The target is ubiquitin-related modifier 1: MSKPVTVTLEFSGGLETVFNNIKSRKVTIPAPEDGKTLDMGYVVKYLADNLLKGNRDMFVLADKIRPGILVLINDADWELEGEEEYEPKDGDSLLFVSTLHGG

The starting binder is a nanobody of 122 residues: QVQLVESGGGLVQPGGSLRLSCAASGFTVSSNYMTWVRQAPGKGPEWIADIRRSRTYYRDDSTKGRFTISRDNAKNTLYLQMTSLKPEDTALYYCTAIVMSGPFSRNVETYRGPGTQVTVSS

Predicted complex (target, then binder):
């Protein structure tokens, strides 16, 4: 049974512009309603559905993170941590970096 | 000093082909995240294709059928091969990079080139 998790979300490379121009914020992410695992796949969808303001293409493709976005979990590339299957813990730092922005 | 310089754009007729180049200096293309992005007049930027390590990704199946991202590590250059060009492909095309200063570092920098214009018109 999943529980809510509190993480620090960080955005860089222009991604902050679709997250209310906030470069860093502490967020408590609720447990999935269907009892599924609270993993990074769920976190990405939650961010896209609940916190993102504006063009979804800058963050997700069909509810999965755009592949050109670098995801760091506690300063390590999430490919080292299991990508979408990593289960975040309270106090984790999640940094998302993009290079997309023009105006 | 990191630099990205695109070339290979121009005026082509519908159905034509172009190969865009992005010459990189100051970092190694094979070790970093690189993207081709385009921006048409009056529209926001639109990513086309990403390459990271050994994998390539495309925005959608239509783009994948006509555009191919690749790189030449010896020349430190990223490419976008475009075929079956359509008027709606008219845009400024530029490459971007996310450069990491180490496997466990928050020192991540992003770079964008000035772009090369592609115009598809009769």
């Amino acid at each position: 049974m999943s529980k809510p998790v509190t993480v620090t979300l960080e955005f860089s490379g222009g991604l902050e512009t679709v997250f209310n121009n906030i470069k860093s914020r502490k967020v408590t992410i609720p447990a999935p309603e269907d009892g599924k695992t609270l993993d990074m796949g769920y976190v990405v969808k939650y961010l896209a559905d609940n916190l993102l303001k504006g063009n979804r293409d800058m963050f997700v493709l069909a509810d999965k993170i755009r592949p050109g976005i670098l995801v760091l979990i506690n300063d390590a590339d999430w490919e080292l941590e299991g990508e979408e299957e990593y289960e975040p813990k309270d106090g984790d730092s999640l940094l998302f970096v993009s290079t997309l922005h023009g105006g | 000093q990191v630099q990205l310089v695109e070339s290979g754009g121009g005026l082509v007729q519908p159905g034509g082909s172009l190969r865009l180049s992005c010459a990189a200096s100051g970092f190694t293309v094979s070790s970093n995240y690189m993207t081709w992005v385009r921006q048409a007049p009056g529209k926001g930027p639109e990513w086309i294709a990403d390459i990271r390590r050994s994998r390539t990704y495309y925005r959608d199946d239509s783009t994948k059928g006509r555009f191919t991202i690749s790189r030449d590590n010896a020349k430190n250059t990223l490419y976008l091969q475009m075929t079956s060009l359509k008027p709606e492909d008219t845009a400024l095309y530029y490459c971007t990079a996310i450069v990491m200063s180490g496997p466990f570092s928050r020192n991540v920098e992003t770079y964008r080139g000035p772009g090369t214009q592609v115009t598809v018109s009769s």

The site on the target has a hydrophobic centre, where strands carry Leu70, Leu72 and Val97. Around it lie the Arg66-Pro67-Gly68 loop, a tail running from Thr99 to Gly103, and the acidic residues Glu10, Asp75, Asp77, Glu79 and Glu83. The nanobody meets this surface with its three CDR loops and part of its framework.

Numbering is sequential along each chain and follows no antibody scheme. All structures and binding changes here are computed, not measured in the lab. Each mutant is made from the current lead, which at first is the starting binder.

## Mutant 1

Would D50Q+T96H make this nanobody worse at binding the target, or better?

Result: Far worse, by prediction. In the current lead, Asp50 forms a salt bridge with target Arg66 and hydrogen-bonds to the Gly68 backbone, while binder Thr96 hydrogen-bonds to target Thr99. Lost charge and added bulk could both matter, but the mutant has no reliable modelled position to inspect.

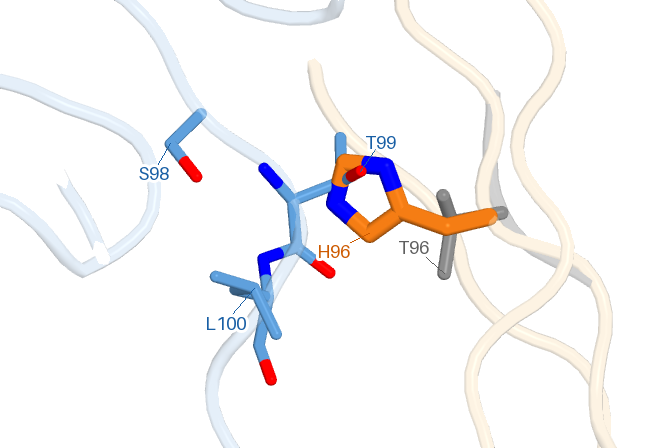
T96H laid onto the earlier design's pose, with the old side chain gray, the new one orange, and target Ser98, Thr99 and Leu100 blue. Here and below, any dashes link polar atoms that lie close in one sampled model; the discussion ignores those that don't recur across predictions.

## Mutant 2

Will R52L+I98V let the binder engage the target more strongly?

Result: No, less strongly in the prediction. Binder Arg52 pairs with target Glu79 and Glu83, and binder Ile98 rests against target Leu70, Val97 and Thr99. Leucine cannot form salt bridges and valine fills less space, so either may be responsible. The new contacts are uncertain.

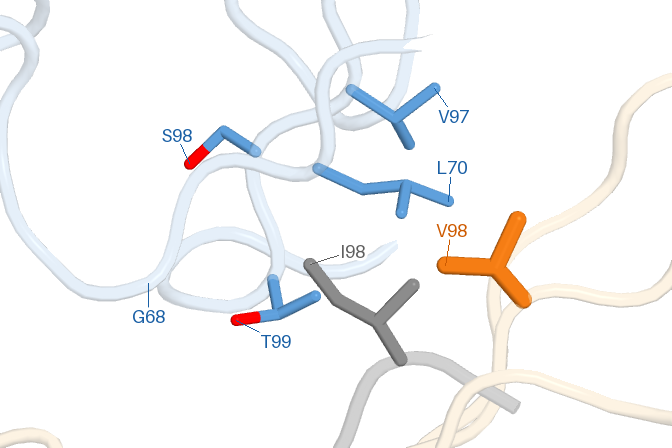
I98V beside target Leu70, Val97 and Thr99.

## Mutant 3

Is the R59S+I98S mutant a stronger binder?

Result: No, it is predicted to be weaker. Binder Arg59 gives up the charge that pairs with target Asp57, and a small polar serine replaces Ile98 at the hydrophobic centre. Both are plausible costs, though no dependable complex emerges to show them.

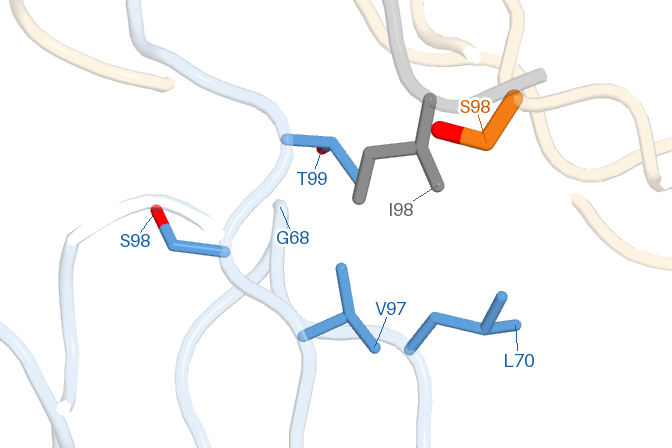
I98S with target Gly68, Leu70, Val97 and Thr99.

## Mutant 4

True or false: D50Q alone strengthens binding to the target?

Result: False; predicted binding gets far weaker. Even without T96H, the binder cannot be placed with confidence. Glutamine is neutral and longer than aspartate, and probably fits poorly where Asp50 meets target Arg66 and Gly68.

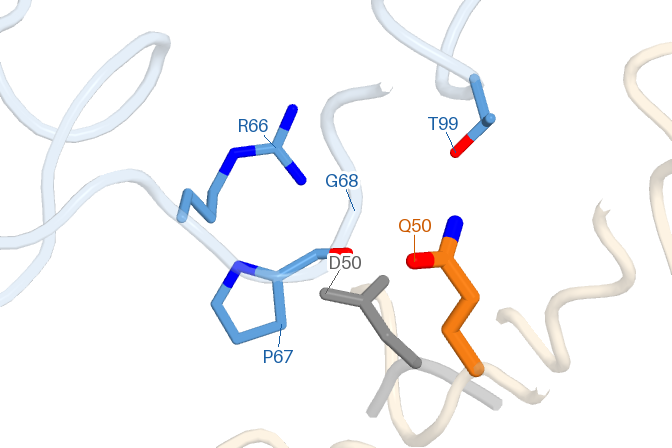
D50Q beside target Arg66, Pro67 and Gly68.

## Mutant 5

If R52Y were adopted, would it be worth keeping?

Result: No, computed binding declines with it. Tyr52 lies against target Asp77, whereas arginine forms salt bridges with Glu79 and Glu83 and bonds to the Pro67 backbone. Binder Tyr33 also loses its hydrogen bond to target Asp77. A neutral ring seems a poor exchange for a positive charge among these acids.

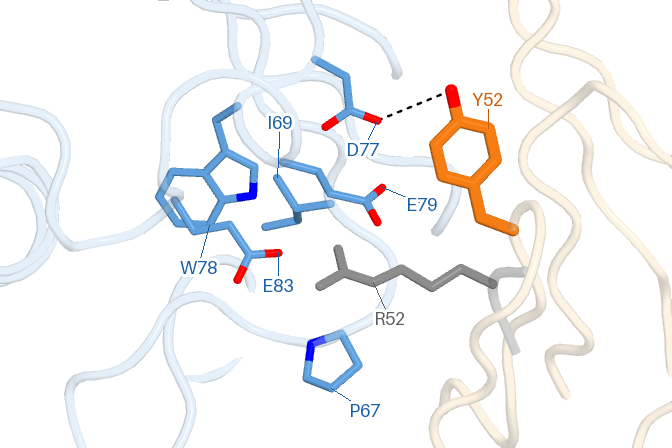
R52Y among target Pro67, Asp77, Glu79 and Glu83.

## Mutant 6

Would S105R+T110M make binding worse or better?

Result: Far worse, as modelled. In the current lead's CDR3, Ser105 only grazes target Leu72 and Asp75, while binder Thr110 sits against target Thr99. Both replacements are longer, but the mutant's placement is unresolved and these modest contacts do not explain so large a drop.

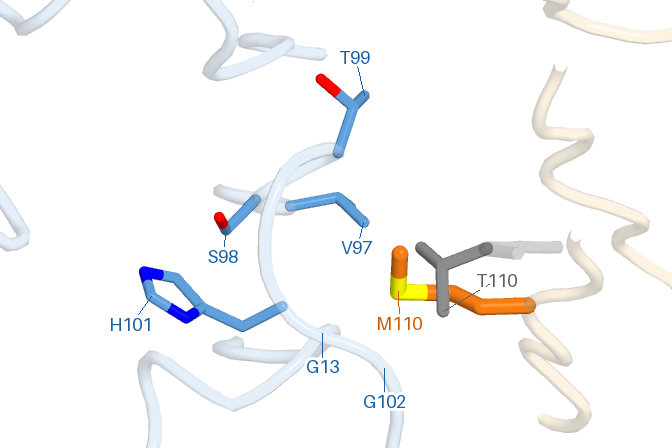
T110M near target Val97, Ser98, Thr99 and His101.

## Mutant 7

Will V108D+T110K give the binder a stronger hold on the target?

Result: No, a much weaker one is predicted. Binder Val108 covers target Leu70 and Val97, and binder Thr110 touches target Thr99. The mutant finds no convincing position, perhaps because charged groups would have to shed water against a largely nonpolar surface.

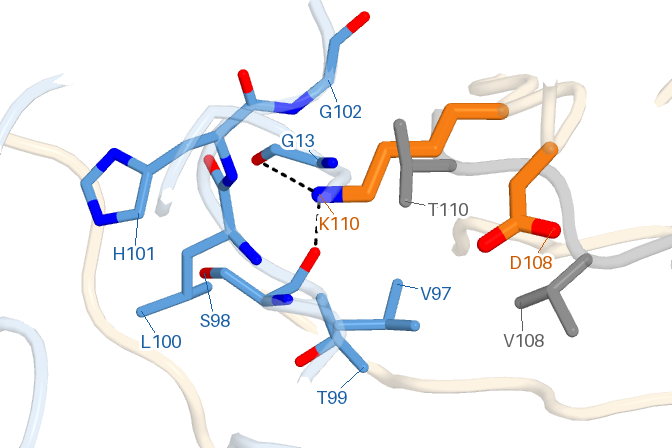
V108D+T110K with target Gly13 and Val97 through Gly102.

## Mutant 8

Is D50E+T96N a stronger binder than the current lead?

Result: No, it is computed to be weaker. Glutamate keeps the charge facing target Arg66, and asparagine could in principle still hydrogen-bond to target Thr99. Length and shape may therefore matter at one or both positions, although the mutant's own contacts cannot be read reliably.

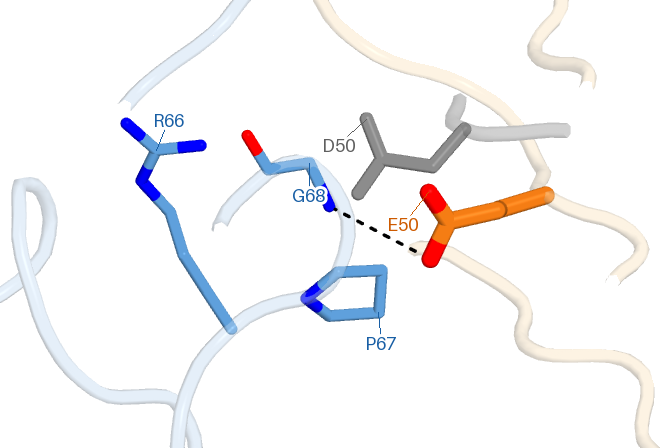
D50E next to target Arg66, Pro67 and Gly68.

## Mutant 9

True or false: S30R+F104S strengthens binding?

Result: False; predicted binding is essentially unchanged. Binder position 30 makes no lasting contact with either side chain. Phe104 leans on target Ala76, while Ser104 merely brushes target Asp75. New contacts from binder Trp47 and Tyr57 may compensate, or the ring may contribute little. The starting binder remains the current lead.

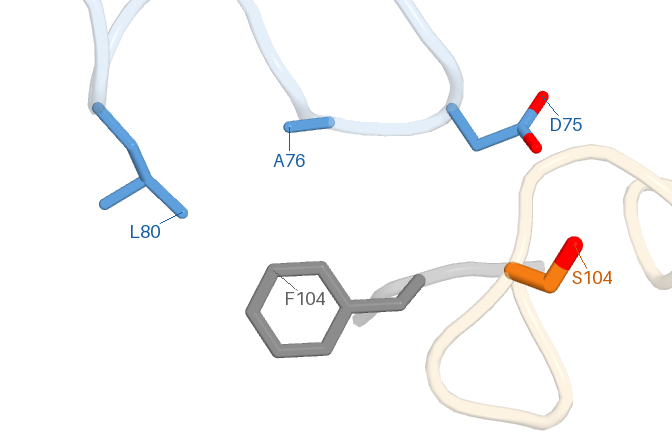
F104S near target Asp75, Ala76 and Leu80.

## Mutant 10

Would Y57R+I98Y be worth keeping for binding purposes?

Result: Yes, predicted binding improves, and this becomes the current lead. Tyr98 keeps isoleucine's contacts with target Leu70, Val97 and Thr99, adds Ser98, and hydrogen-bonds to the Gly68 backbone. Tyrosine plausibly suits a spot with nonpolar surface beside exposed backbone. Binder position 57 trades packing against target Pro67 for a salt bridge with Glu84, so neither substitution can claim the gain alone.

Elsewhere, binder Tyr33 switches its hydrogen bonding from target Asp77 to the Gly68 and Ile69 backbone, and binder Val37 and Pro45 let go of target Leu100.

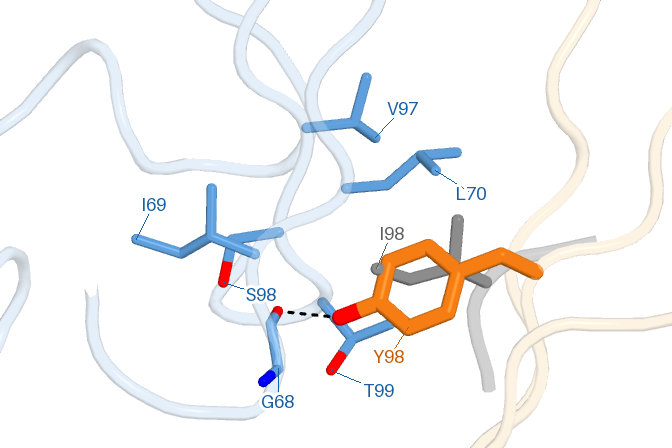
I98Y with target Gly68, Leu70, Val97, Ser98 and Thr99.

## Mutant 11

Would adding S30G+M100R make the binder worse or better?

Result: Better, by prediction, and both substitutions join the current lead. Like the methionine it replaces, Arg100 lies against target Leu72, but it also hydrogen-bonds to the Asp75 backbone. Its nonpolar stem and charged tip seem suited to this border between hydrophobic and acidic surface. Gly30 has no stable contact, though an indirect effect on CDR1 is possible.

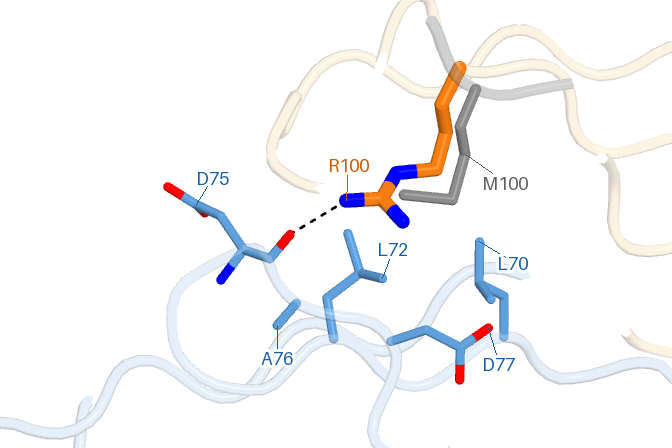
M100R beside target Leu72, Asp75 and Asp77.

## Mutant 12

Will S54R+Y98W let the binder engage more strongly?

Result: No, less strongly as computed. Arg54 keeps the backbone hydrogen bond to target Glu79 but loses the one from serine's side chain. Trp98 still covers the hydrophobic centre, exchanging hydrogen bonds to target Gly68 and Thr99 for one to the Val97 backbone. Binder Tyr33 also loses its hold on target Gly68, so the larger ring may be disturbing its neighbour.

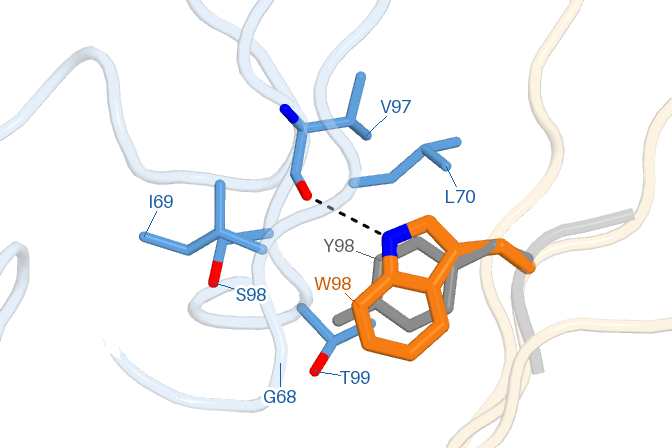
Y98W among target Gly68, Leu70, Val97 and Thr99.

## Mutant 13

Is the Y33W mutant a stronger binder?

Result: No, it is expected to be far weaker. Tyr33 in CDR1 nestles against target Gly68, Ile69 and Leu70, bonding to the backbone of the first two. Tryptophan is bulkier and lacks the hydroxyl, which may be why no well-defined complex is found.

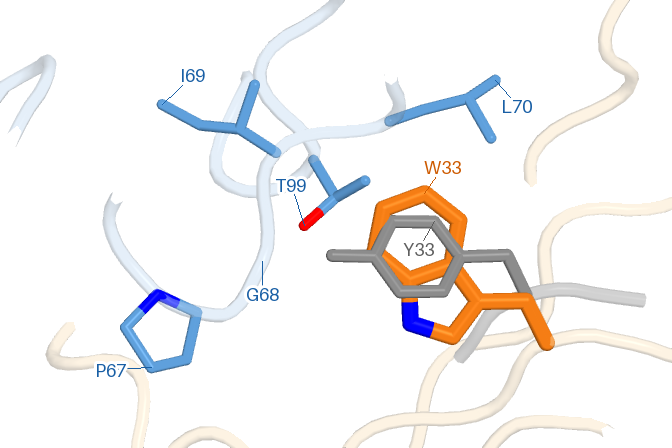
Y33W beside target Gly68, Ile69 and Leu70.

## Mutant 14

True or false: R52K+R100L strengthens binding to the target?

Result: False; modelled binding gets much weaker. In the current lead, Arg52 bridges target Asp77 and Glu83, and binder Arg100 bonds to the backbone of target Asp75. Lysine keeps the charge without arginine's broad, forked tip, and leucine's side chain cannot hydrogen-bond. Either could matter, and the mutant's arrangement is uncertain.

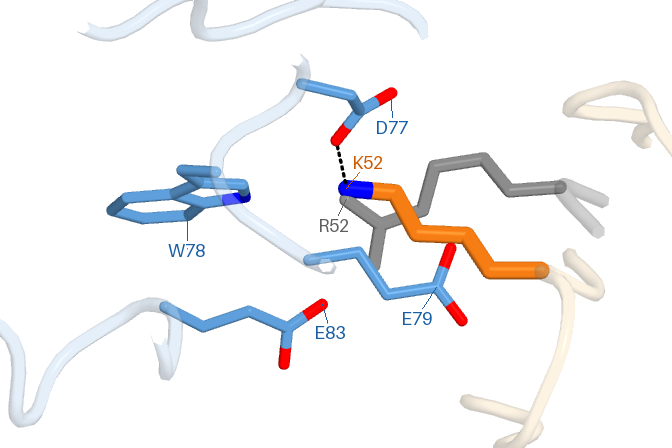
R52K with target Asp77, Glu79 and Glu83.

## Mutant 15

If D50I were adopted, would it earn its place?

Result: No, predicted binding falls sharply. Asp50 now touches target Pro67 and hydrogen-bonds to the Gly68 backbone. Isoleucine yields no trustworthy complex, possibly because it leaves that backbone without a polar partner. The salt bridge to target Arg66 is absent in the current lead, suggesting that aspartate offers more than charge.

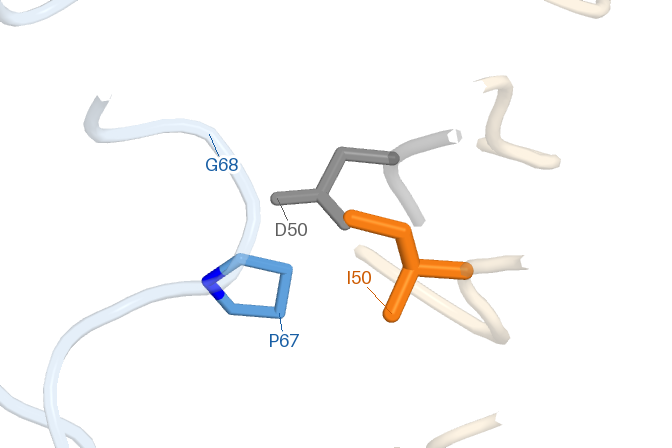
D50I next to target Pro67 and Gly68.

## Mutant 16

Would R52Q+R57Y leave the binder worse or better at binding?

Result: Far worse in the prediction. Glutamine removes the charge that pairs with target Asp77 and Glu83. Binder Arg57, here returned to tyrosine, only skims the target in the current lead. That makes position 52 the likelier cause, but the pair is not separated and the new contacts are unknown.

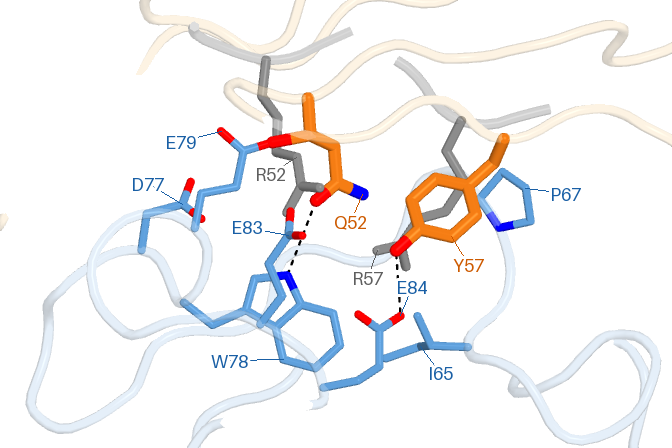
R52Q+R57Y with target Pro67, Asp77, Glu83 and Glu84.

## Mutant 17

Will R106F let the binder grip the target more strongly?

Result: No, far less strongly, as computed. Arg106 in CDR3 forms salt bridges with target Glu10 and Asp75. Phenylalanine can replace neither, which probably explains why the mutant has no settled position on the target.

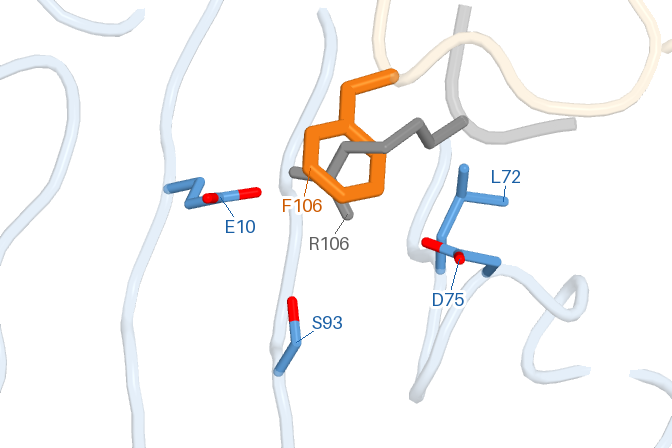
R106F laid onto the earlier design's pose, with target Glu10, Leu72, Asp75 and Ser93.

## Mutant 18

Is R52H+V108F a stronger binder?

Result: No, it is predicted to be far weaker. His52 hydrogen-bonds to target Asp77 but lacks arginine's salt bridges to Asp77 and Glu83. Phe108 adds target Leu72 to valine's contacts with Leu70 and Val97, while binder Tyr98 loses touch with target Leu70. Lost charge, crowding or both may outweigh the extra packing.

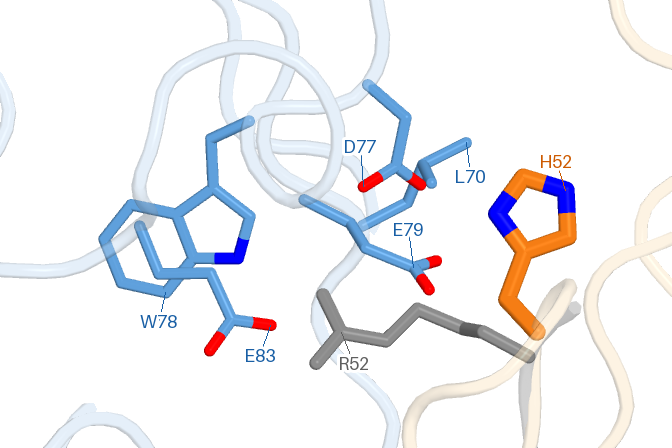
R52H among target Asp77, Glu79 and Glu83.

## Mutant 19

True or false: T110I strengthens binding to the target?

Result: True, predicted binding improves, and the substitution is kept. Ile110 retains threonine's contact with target Thr99 and adds Ser98. In the binder's framework, Pro45 gains target His101 and Gly102, and Trp47 trades target Met58 for Thr99. Binder Tyr98, meanwhile, gives up target Val97 and Ser98.

Isoleucine keeps threonine's branching near the backbone while adding nonpolar surface, which may help seat the target's tail. Methionine and lysine, tried here only in pairs, lack that shape.

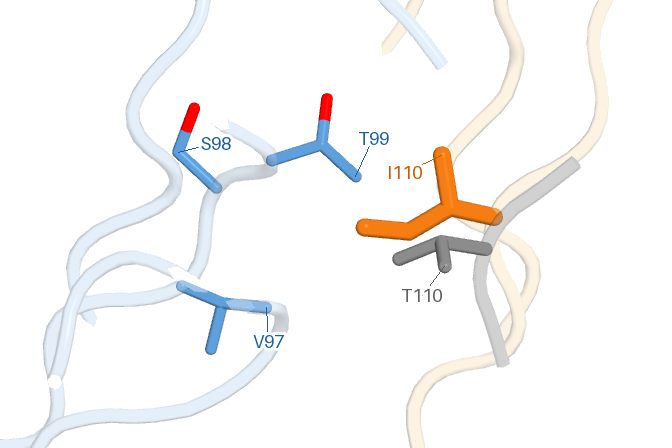
T110I beside target Val97, Ser98 and Thr99.

## The final design

The best design is mutant 19, which carries S30G+Y57R+I98Y+M100R+T110I. It is predicted to bind far better than the starting nanobody, with a confidently modelled interface.

Its sequence is: QVQLVESGGGLVQPGGSLRLSCAASGFTVGSNYMTWVRQAPGKGPEWIADIRRSRTRYRDDSTKGRFTISRDNAKNTLYLQMTSLKPEDTALYYCTAYVRSGPFSRNVEIYRGPGTQVTVSS

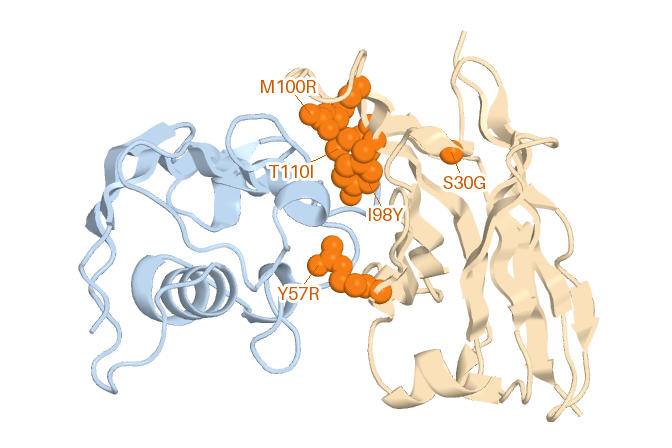
The whole final complex, with the target pale blue, the binder pale orange, and side chains that differ from the start as orange spheres.

## What this target wants

At the target's Gly68 loop, the predictions favor closely fitted hydrogen-bonding groups from binder Tyr33, Asp50 and Tyr98. Tryptophan at 33 and glutamine or isoleucine at 50 are each very costly alone. The preference for tyrosine at 98 rests on paired substitutions.

Toward the target's acids, they favor arginine at binder positions 52 and 106, where single aromatic replacements lower predicted binding. Every mutant that replaces Arg52 fares worse, including the one with lysine. Binder Arg100 also appears suitable, though it arrives with a second change.

Along the target's hydrophobic strands and the start of its tail, they favor compact, branched, nonpolar side chains: binder Val108 and Ile110, the latter being the only gain traced to a single substitution. Overall, the predictions argue against putting charges on this patch, removing the salt-bridging arginines at 52 and 106, or enlarging the final design's side chains around target Gly68.